The target is large ribosomal subunit protein uL24 from Bacillus subtilis.

Target sequence: MHVKKGDKVMVISGKDKGKQGTILAAFPKKDRVLVEGVNMVKKHSKPTQANPQGGISNQEAPIHVSNVMPLDPKTGEVTRVGYKVEDGKKVRVAKKSGQVLDK

Starting antibody Fv, with heavy (HC) and light (LC) chains each numbered sequentially: VH: QVQLVQSGAEVKKPGASVKVSCKASGYTITINPIHWVRQAPGQGLEWMGRISLFYDQIKYAPRLQDRVTMTRDTSTSTVYMELSSLRSEDTAVYYCARLGSFSLLPELARAYWGQGTTVTVSS VL: DVVMTQSPLSLPVTLGQPASISCKSSQSLLNSEGDTYLNWFQQRPGQSPRRLIYKVSNRDSGVPDRFSGSGSGTDFTLKISRVEAEDVGVYYCMQMSLDPDTFGQGTRLEIK

Modelled complex:
């Protein structure tokens, strides 16, 4: 998976196309991610002893990773991810500008 | 709409510091880094650096890196440029700008410039 | 640093006539993705700069179609097909392909 938690991404397809947000979680085995403010759904919490009232909340639901691309730190464009070796280790770079994505 | 509003004019003595603010407003204020560019009287534009609001990344022009500091306050969508050890050659209009490239949403790619902040360094 | 060299530095033009401004870079601005981040700006007297062209040939929103950009590699051109009185000002090219970002020295356009 070319993206990870903490990446700034844009939704490039579907109902949330054009929204930007931070990846809150990645699910590599399912090819899905949670993106802040994207694919919002209502979740019904059942009453429990710890929360006897329950309730309804809005929260992100996973979207397929193919629906997002990272944002280039220099150009602000959607970018593919490349790799380079820096100090003997592999780091991700934005292909559009060559800027490092890992920090 | 996106708008960049800068702090007011400053008069400083040599050796002092100046801190200029640039407040970004509008829905799409965080896609692109904010650039700082200055223009001495009668001269061309000089790139000073850029600061990313999202990626916590800063790039300074090498000629200025020992004297320039850029900071941000994401809660107010404001960036700051501080130039220390001022000299008379630092007298200029200082601009902030968002210099985007085309993306899937063309309105997000528009460039915006602040109104400029005049800094005068004189004894 | 990439040096951006504009010519001419001063450009007197008769109203209604075409104008052309050259910008040359000391290094190729073409990256491995096929992109070239060469911009053109206009600064009218007493005003902040305004972007006209980005990525060589794309007009910014609200820029009249009499402005066009072209070029590749190291050689770039801004053209104004019919100069109007409001076009008076200084024009700058700027590259963002290689850090640090750099400007050309400017071309002053005047009506003669």
């Amino acid at each position: 998976m070319h993206v990870k938690k903490g990446d700034k991404v844009m939704v490039i397809s579907g109902k949330d196309k054009g929204k930007q947000g931070t990846i809150l979680a990645a699910f590599p085995k399912k090819d899905r991610v949670l993106v802040e403010g994207v694919n919002m759904v209502k979740k019904h919490s059942k009453p429990t002893q710890a929360n006897p009232q329950g309730g309804i909340s809005n929260q992100e639901a996973p979207i397929h990773v193919s629906n997002v691309m990272p944002l280039d730190p220099k150009t602000g464009e959607v970018t593919r991810v490349g790799y380079k070796v820096e100090d003997g280790k592999k780091v991700r770079v934005a292909k559009k500008s060559g800027q490092v994505l890992d920090k | 709409q996106v708008q960049l509003v800068q702090s007011g004019a400053e008069v400083k003595k040599p050796g002092a510091s100046v801190k200029v603010s640039c407040k970004a407003s509008g829905y799409t204020i965080t896609i692109n880094p904010i650039h700082w560019v200055r223009q001495a009287p009668g001269q061309g534009l000089e790139w000073m650096g850029r600061i990313s609001l999202f990626y916590d990344q800063i790039k300074y022009a090498p000629r200025l890196q020992d004297r320039v500091t850029m900071t941000r306050d994401t809660s107010t969508s404001t960036v700051y440029m501080e130039l220390s050890s001022l000299r008379s050659e630092d007298t200029a209009v200082y601009y902030c700008a968002r210099l985007g490239s085309f993306s899937l949403l063309p309105e997000l790619a528009r460039a915006y410039w602040g109104q400029g902040t005049t800094v005068t360094v004189s004894s | 640093d990439v040096v951006m060299t504009q010519s001419p530095l001063s450009l007197p033009v008769t109203l209604g006539q075409p104008a052309s401004i050259s910008c040359k870079s000391s290094q190729s601005l073409l990256n491995s993705e096929g992109d070239t981040y060469l911009n053109w700006f206009q600064q009218r007297p007493g005003q902040s700069p305004r972007r006209l062209i980005y990525k060589v040939s794309n007009r910014d929103s609200g820029v009249p179609d009499r402005f066009s950009g072209s070029g590749s590699g190291t050689d770039f051109t801004l053209k104004i097909s019919r100069v109007e009185a409001e076009d008076v000002g200084v024009y700058y090219c700027m590259q963002m392909s290689l850090d640090p970002d750099t400007f050309g020295q400017g071309t002053r356009l005047e009506i003669k």

Every structure and outcome here is a computed view of the interface, and none is measured at the bench.

## Mutant 1: HC Y55V + HC S103N

In CDR-H2, HC Y55 hydrogen-bonds to the backbone of target K8 and L71 and rests against L71, P73 and L101. In CDR-H3, HC S103 grazes target M10. This variant is predicted to bind less tightly than the starting design, though with some doubt, and is dropped.

Valine keeps only the P73 contact, while asparagine reaches target E77 and the V78 backbone. These additions probably cannot replace the tyrosine's broad footprint.

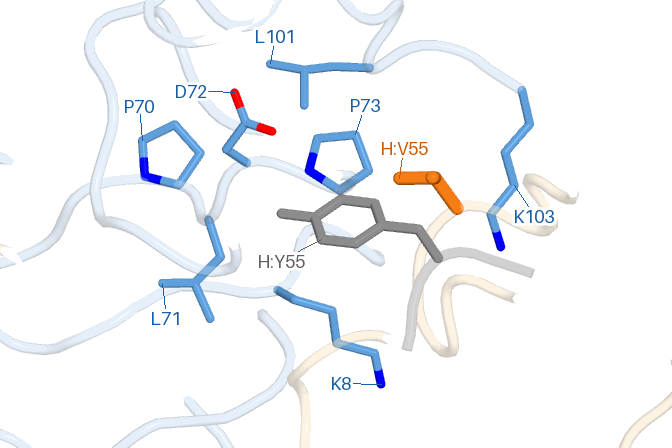
HC Y55V near target K8, L71, P73 and L101, with the old side chain gray, the new one orange and target residues blue. The close-ups each come from a single predicted structure, whose polar contacts are dashed; a bond that most other predictions lack is treated as absent in the text.

## Mutant 2: LC D35Y

LC D35, in CDR-L1, forms a salt bridge with target K96. For this binder, LC D35Y is expected to hinder binding slightly, so aspartate stays. Tyrosine still lies against K96 but cannot pair with its charge, which may explain the small cost.

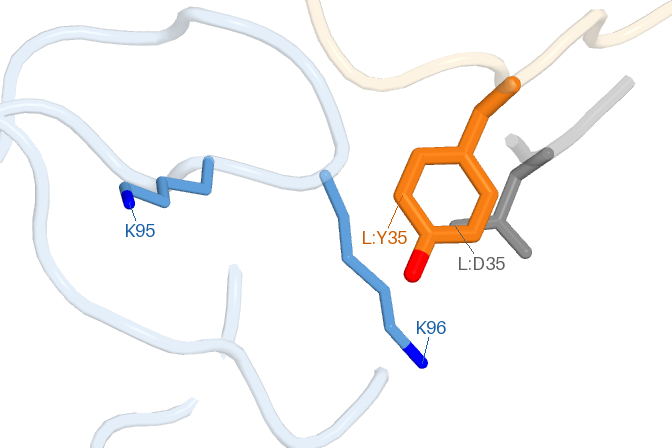
LC D35Y beside target K95 and K96.

## Mutant 3: HC F54R

HC F54, in CDR-H2, leans on target K8. Introducing HC F54R lowers predicted binding, and the starting design remains the incumbent. Arginine trades that contact for a salt bridge with target E36, and HC Y55 loses target L101. Nonpolar packing seems worth more here than an ion pair.

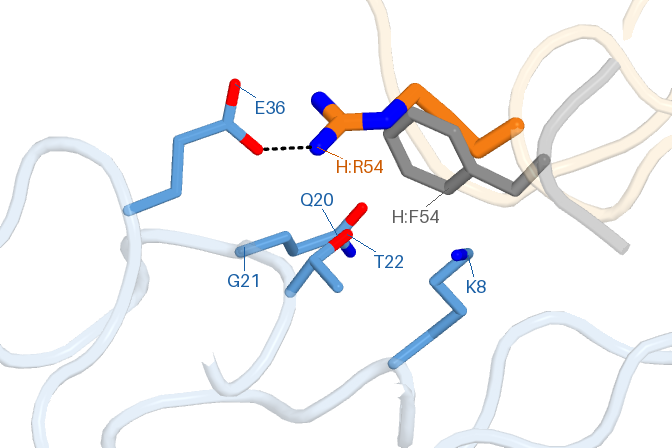
HC F54R among target K8, Q20 and E36.

## Mutant 4: HC S52F

HC S52, in CDR-H2, only brushes target P73. Engineered into the incumbent, HC S52F tightens modelled binding and is carried forward.

The ring covers target P73 and G76, plausibly filling space that serine leaves open. Nearby, HC I31 and HC F54 gain contacts with target Q20, although HC Q57 loses its hydrogen bond to the target V100 backbone.

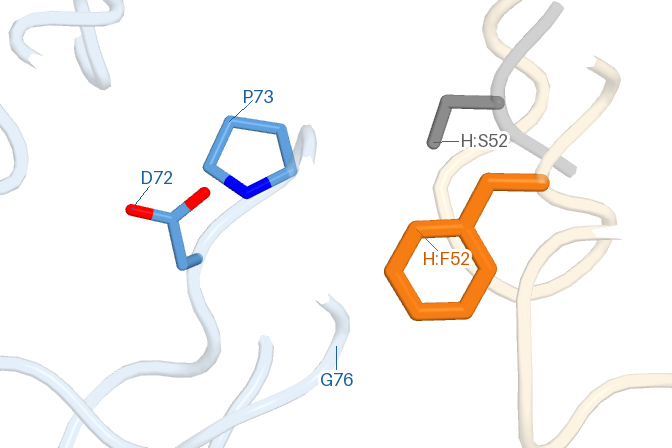
HC S52F beside target D72, P73 and G76.

## Mutant 5: HC P33L + HC F52D + HC P106E + LC N31D

HC P33, in CDR-H1, touches target T75, and HC F52 covers target P73 and G76. HC P106, in CDR-H3, has no stable partner, while LC N31, in CDR-L1, hydrogen-bonds to the target K96 backbone. This variant is computed to bind far less tightly than the incumbent and is discarded.

No reliable binding geometry emerges, so the contacts cannot single out a cause. Adding three acidic groups while removing a useful ring may be too disruptive.

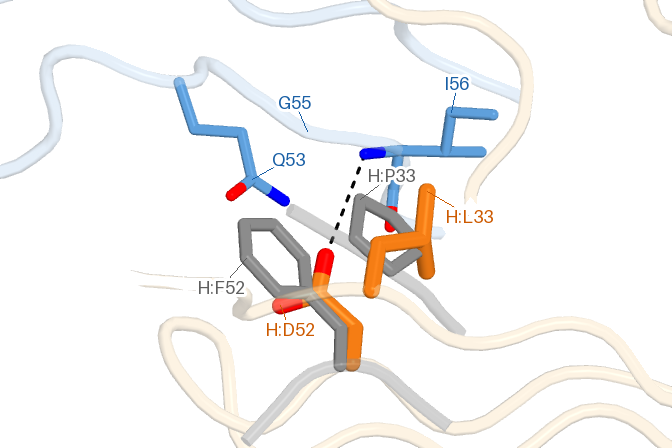
HC F52D + HC P33L, with the old binder overlaid on the new pose near target Q53, G55 and I56.

## Mutant 6: LC S97T

LC S97, in CDR-L3, makes glancing contact with target K74. For this binder, LC S97T is predicted to be about binding-neutral, and the incumbent stays. Threonine is just as marginal a partner for K74. LC E33 loses its salt bridge with target R80 at no evident cost.

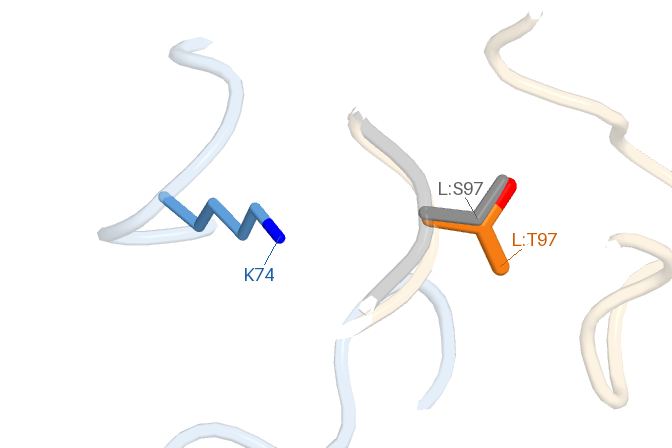
LC S97T next to target K74.

## Mutant 7: LC M96E

LC M96, in CDR-L3, hydrogen-bonds through its backbone to target K74. Introducing LC M96E is expected to lower binding, so methionine stays.

Glutamate keeps that bond but forms no salt bridge with the lysine. Hydrogen bonds from HC I31 to target Q20 and from HC S101 to target E77 disappear, suggesting that the added charge unsettles the wider interface.

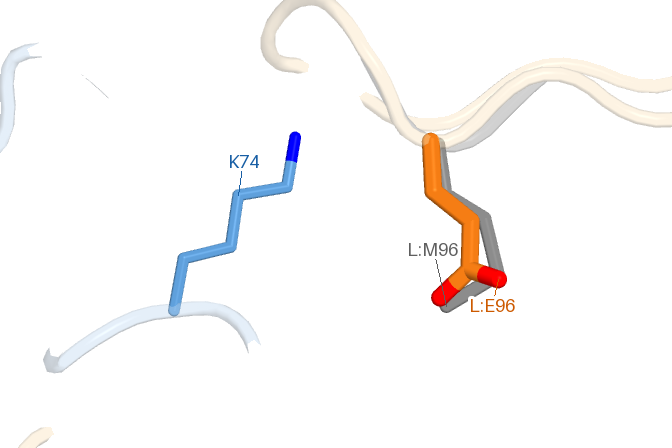
LC M96E next to target K74.

## Mutant 8: HC S101T

HC S101, in CDR-H3, hydrogen-bonds to target E77. Built into the incumbent, HC S101T tightens predicted binding and is adopted. Threonine makes the same bond, so the contacts do not explain the gain. Its branched side chain may help hold the hydroxyl in position.

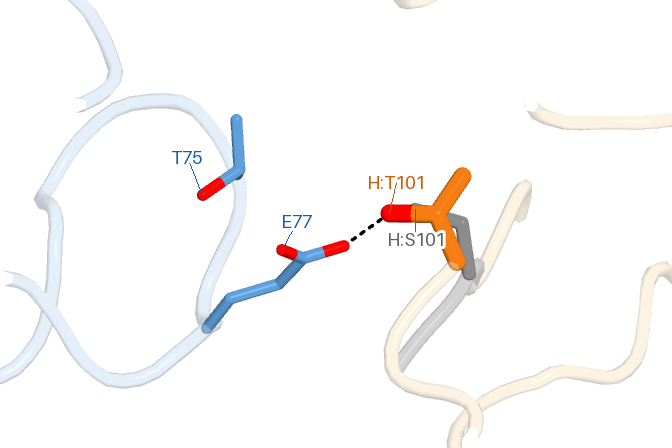
HC S101T beside target T75 and E77.

## Mutant 9: HC P33V + HC F52N + HC S103K + LC Y37R

HC P33 now skims target K74 and T75, HC F52 covers target P73 and G76, and HC S103 has no lasting contact. LC Y37, in CDR-L1, lies against target T75 and E77 and hydrogen-bonds to the latter. This variant is modelled to bind more tightly than the incumbent and replaces it.

HC V33 fits against target T75 and G76, and HC N52 hydrogen-bonds to the target P73 backbone. LC R37 forms a salt bridge with target E77, while HC K103 remains unengaged. HC N32 gains hydrogen bonds to target Q20 and G76, as HC I31 lets go of Q20 and HC T101 loses a bond to E77. Better charge pairing and backbone recognition may both contribute, but no single mutation can take the credit.

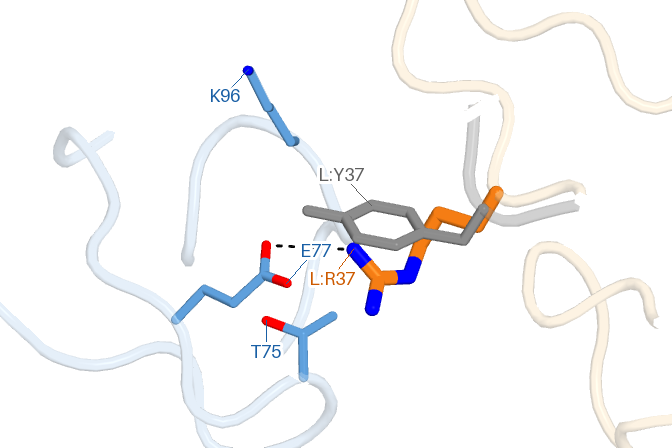
LC Y37R among target T75, E77 and K96.

## Mutant 10: HC R50D + HC L105W

HC R50, in CDR-H2, rests against target K74 despite their like charges. HC L105, in CDR-H3, touches target K17. For this binder, the pair is predicted to hinder binding severely and is dropped.

The complex can no longer be placed with confidence. Aspartate may sacrifice useful packing despite its complementary charge, or tryptophan may be too bulky; this mutant cannot separate the two.

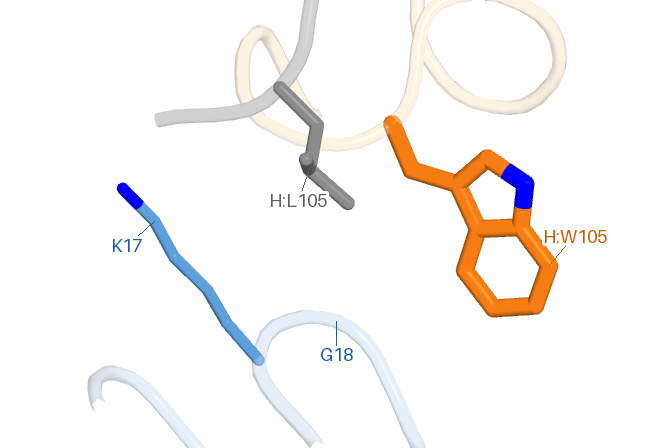
HC L105W near target K17 and G18.

## Mutant 11: LC S97T

In the current incumbent, LC S97 still only grazes target K74. Introducing LC S97T leaves computed binding roughly intact, and serine is retained. Threonine now makes a backbone hydrogen bond to K74, while HC V33 loses target T75. The extra methyl group appears to offer little in either background.

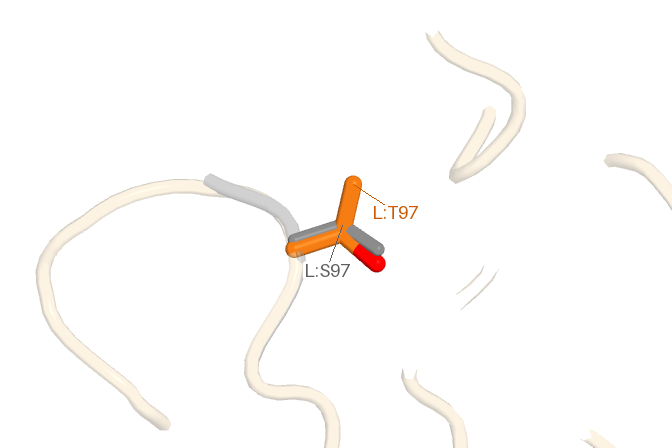
LC S97T, with no target residue close enough to draw.

## Mutant 12: HC N32Q

HC N32, in CDR-H1, nestles against target Q20 and G76, hydrogen-bonding to Q20 and the G76 backbone. Engineered into the incumbent, HC N32Q loosens predicted binding and is not kept.

Glutamine preserves these bonds and reaches target L71, but neighboring HC V33 loses target T75 and G76. The longer side chain may push the CDR away from that target loop.

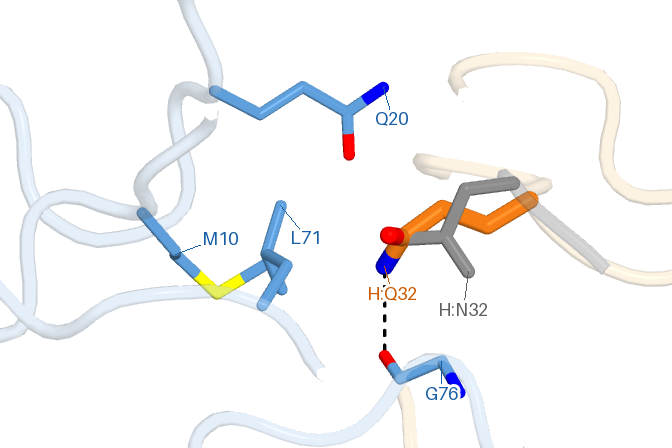
HC N32Q among target M10, Q20, L71 and G76.

## Mutant 13: HC V33H

HC V33 sits against target T75 and G76. The HC V33H variant is expected to bind far less tightly than the incumbent, so valine stays.

Histidine hydrogen-bonds to the backbone of target K74, T75 and G76, but HC N32 loses its bonds to target Q20 and G76. The larger ring probably displaces its neighbor, a cost that its own bonds do not repay.

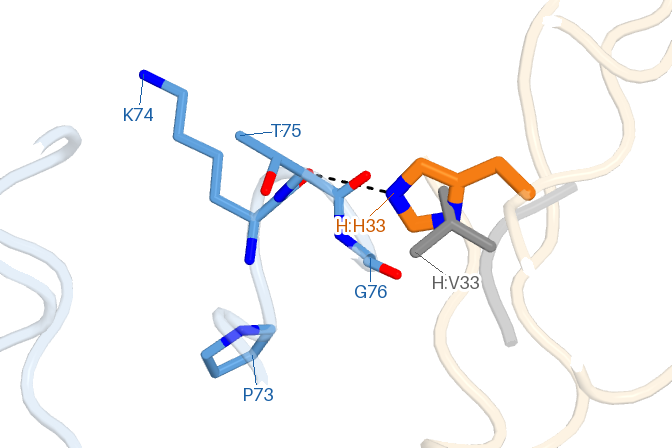
HC V33H beside target P73, K74, T75 and G76.

## Mutant 14: HC F54D

HC F54 now spreads across target K8, Q20, G21 and L71. For this binder, HC F54D greatly hinders modelled binding and is discarded.

Aspartate still touches K8 and hydrogen-bonds to Q20, but gives up G21 and L71. HC N32 and HC V33 also lose contacts. Together with the earlier arginine result, this suggests that the site prefers a nonpolar ring to either charge.

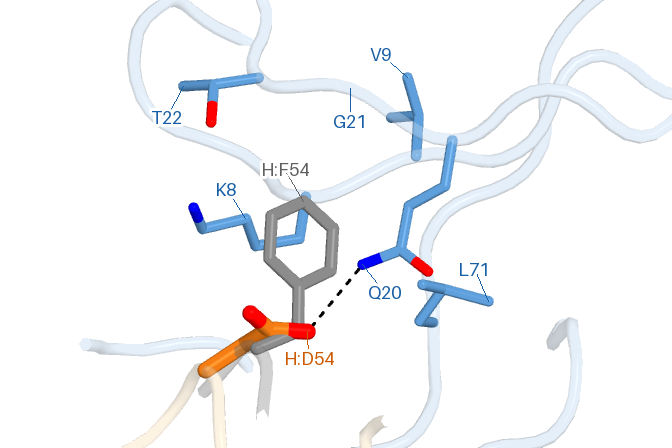
HC F54D among target K8, Q20, G21 and L71.

## Mutant 15: HC F102Q + LC L30V

HC F102, in CDR-H3, contacts target M10, I12, K17 and V78. LC L30, in CDR-L1, has no persistent target partner. Introducing both mutations raises predicted binding slightly, and both are kept.

HC Q102 lies against target E77, HC T101 exchanges a backbone bond to E77 for a side-chain one, and HC L104 takes up target M10. HC V33 loses its packing, and LC V30 stays out of contact. The rearranged CDR-H3 may supply the gain, though neither mutation is tested alone.

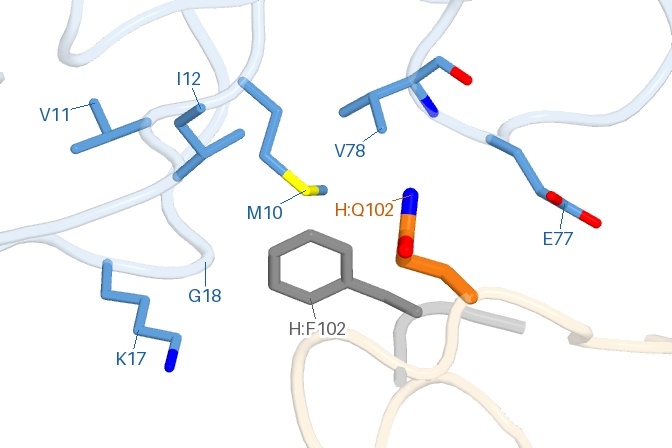
HC F102Q among target M10, I12, K17, E77 and V78.

## Final design and target preferences

Mutant 15 is the best overall and is predicted to bind far more tightly than the start. It carries HC P33V + S52N + S101T + F102Q + S103K and LC L30V + Y37R.

Final sequence: VH: QVQLVQSGAEVKKPGASVKVSCKASGYTITINVIHWVRQAPGQGLEWMGRINLFYDQIKYAPRLQDRVTMTRDTSTSTVYMELSSLRSEDTAVYYCARLGTQKLLPELARAYWGQGTTVTVSS VL: DVVMTQSPLSLPVTLGQPASISCKSSQSLVNSEGDTRLNWFQQRPGQSPRRLIYKVSNRDSGVPDRFSGSGSGTDFTLKISRVEAEDVGVYYCMQMSLDPDTFGQGTRLEIK

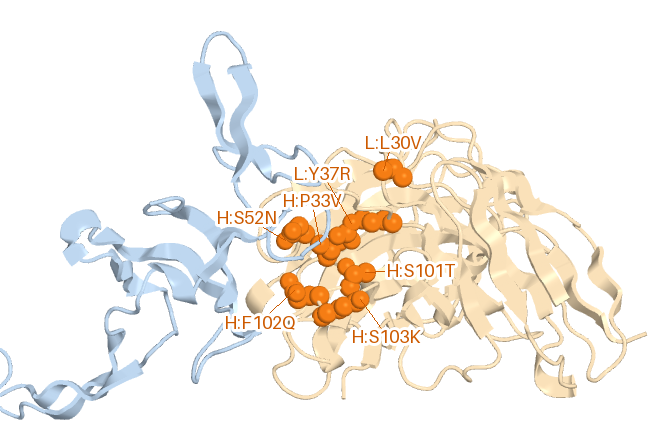
The whole final complex, with the target pale blue, the binder pale orange and side chains that differ from the start as orange spheres.

The predictions favor a close fit around the target loop from P73 to E77. Target E77 is met by positive charges at LC R37 and LC K55 and by a hydroxyl at HC 101, preferably threonine. Target K74 pairs with LC D99, and the short amide of HC N32 bridges target Q20 and G76. At HC 52, phenylalanine improves on serine, while asparagine works within a combination and bonds to the target P73 backbone.

Beside that loop, they favor aromatic rings at HC 54 and probably HC 55, over target K8 and L71. The leucines at HC 104, 105 and 108 cover target M10, I12 and K17. At LC 35, near target K96, aspartate is slightly preferred to tyrosine.

The predictions disfavor charge at HC 54, glutamate at LC 96, a longer amide at HC 32 and histidine at HC 33. Aspartate at HC 50 or HC 52 is suspect, though seen only in combinations. New hydrogen bonds or salt bridges tend not to improve predicted binding when they cost the packing of HC F54 or the bonds of HC N32.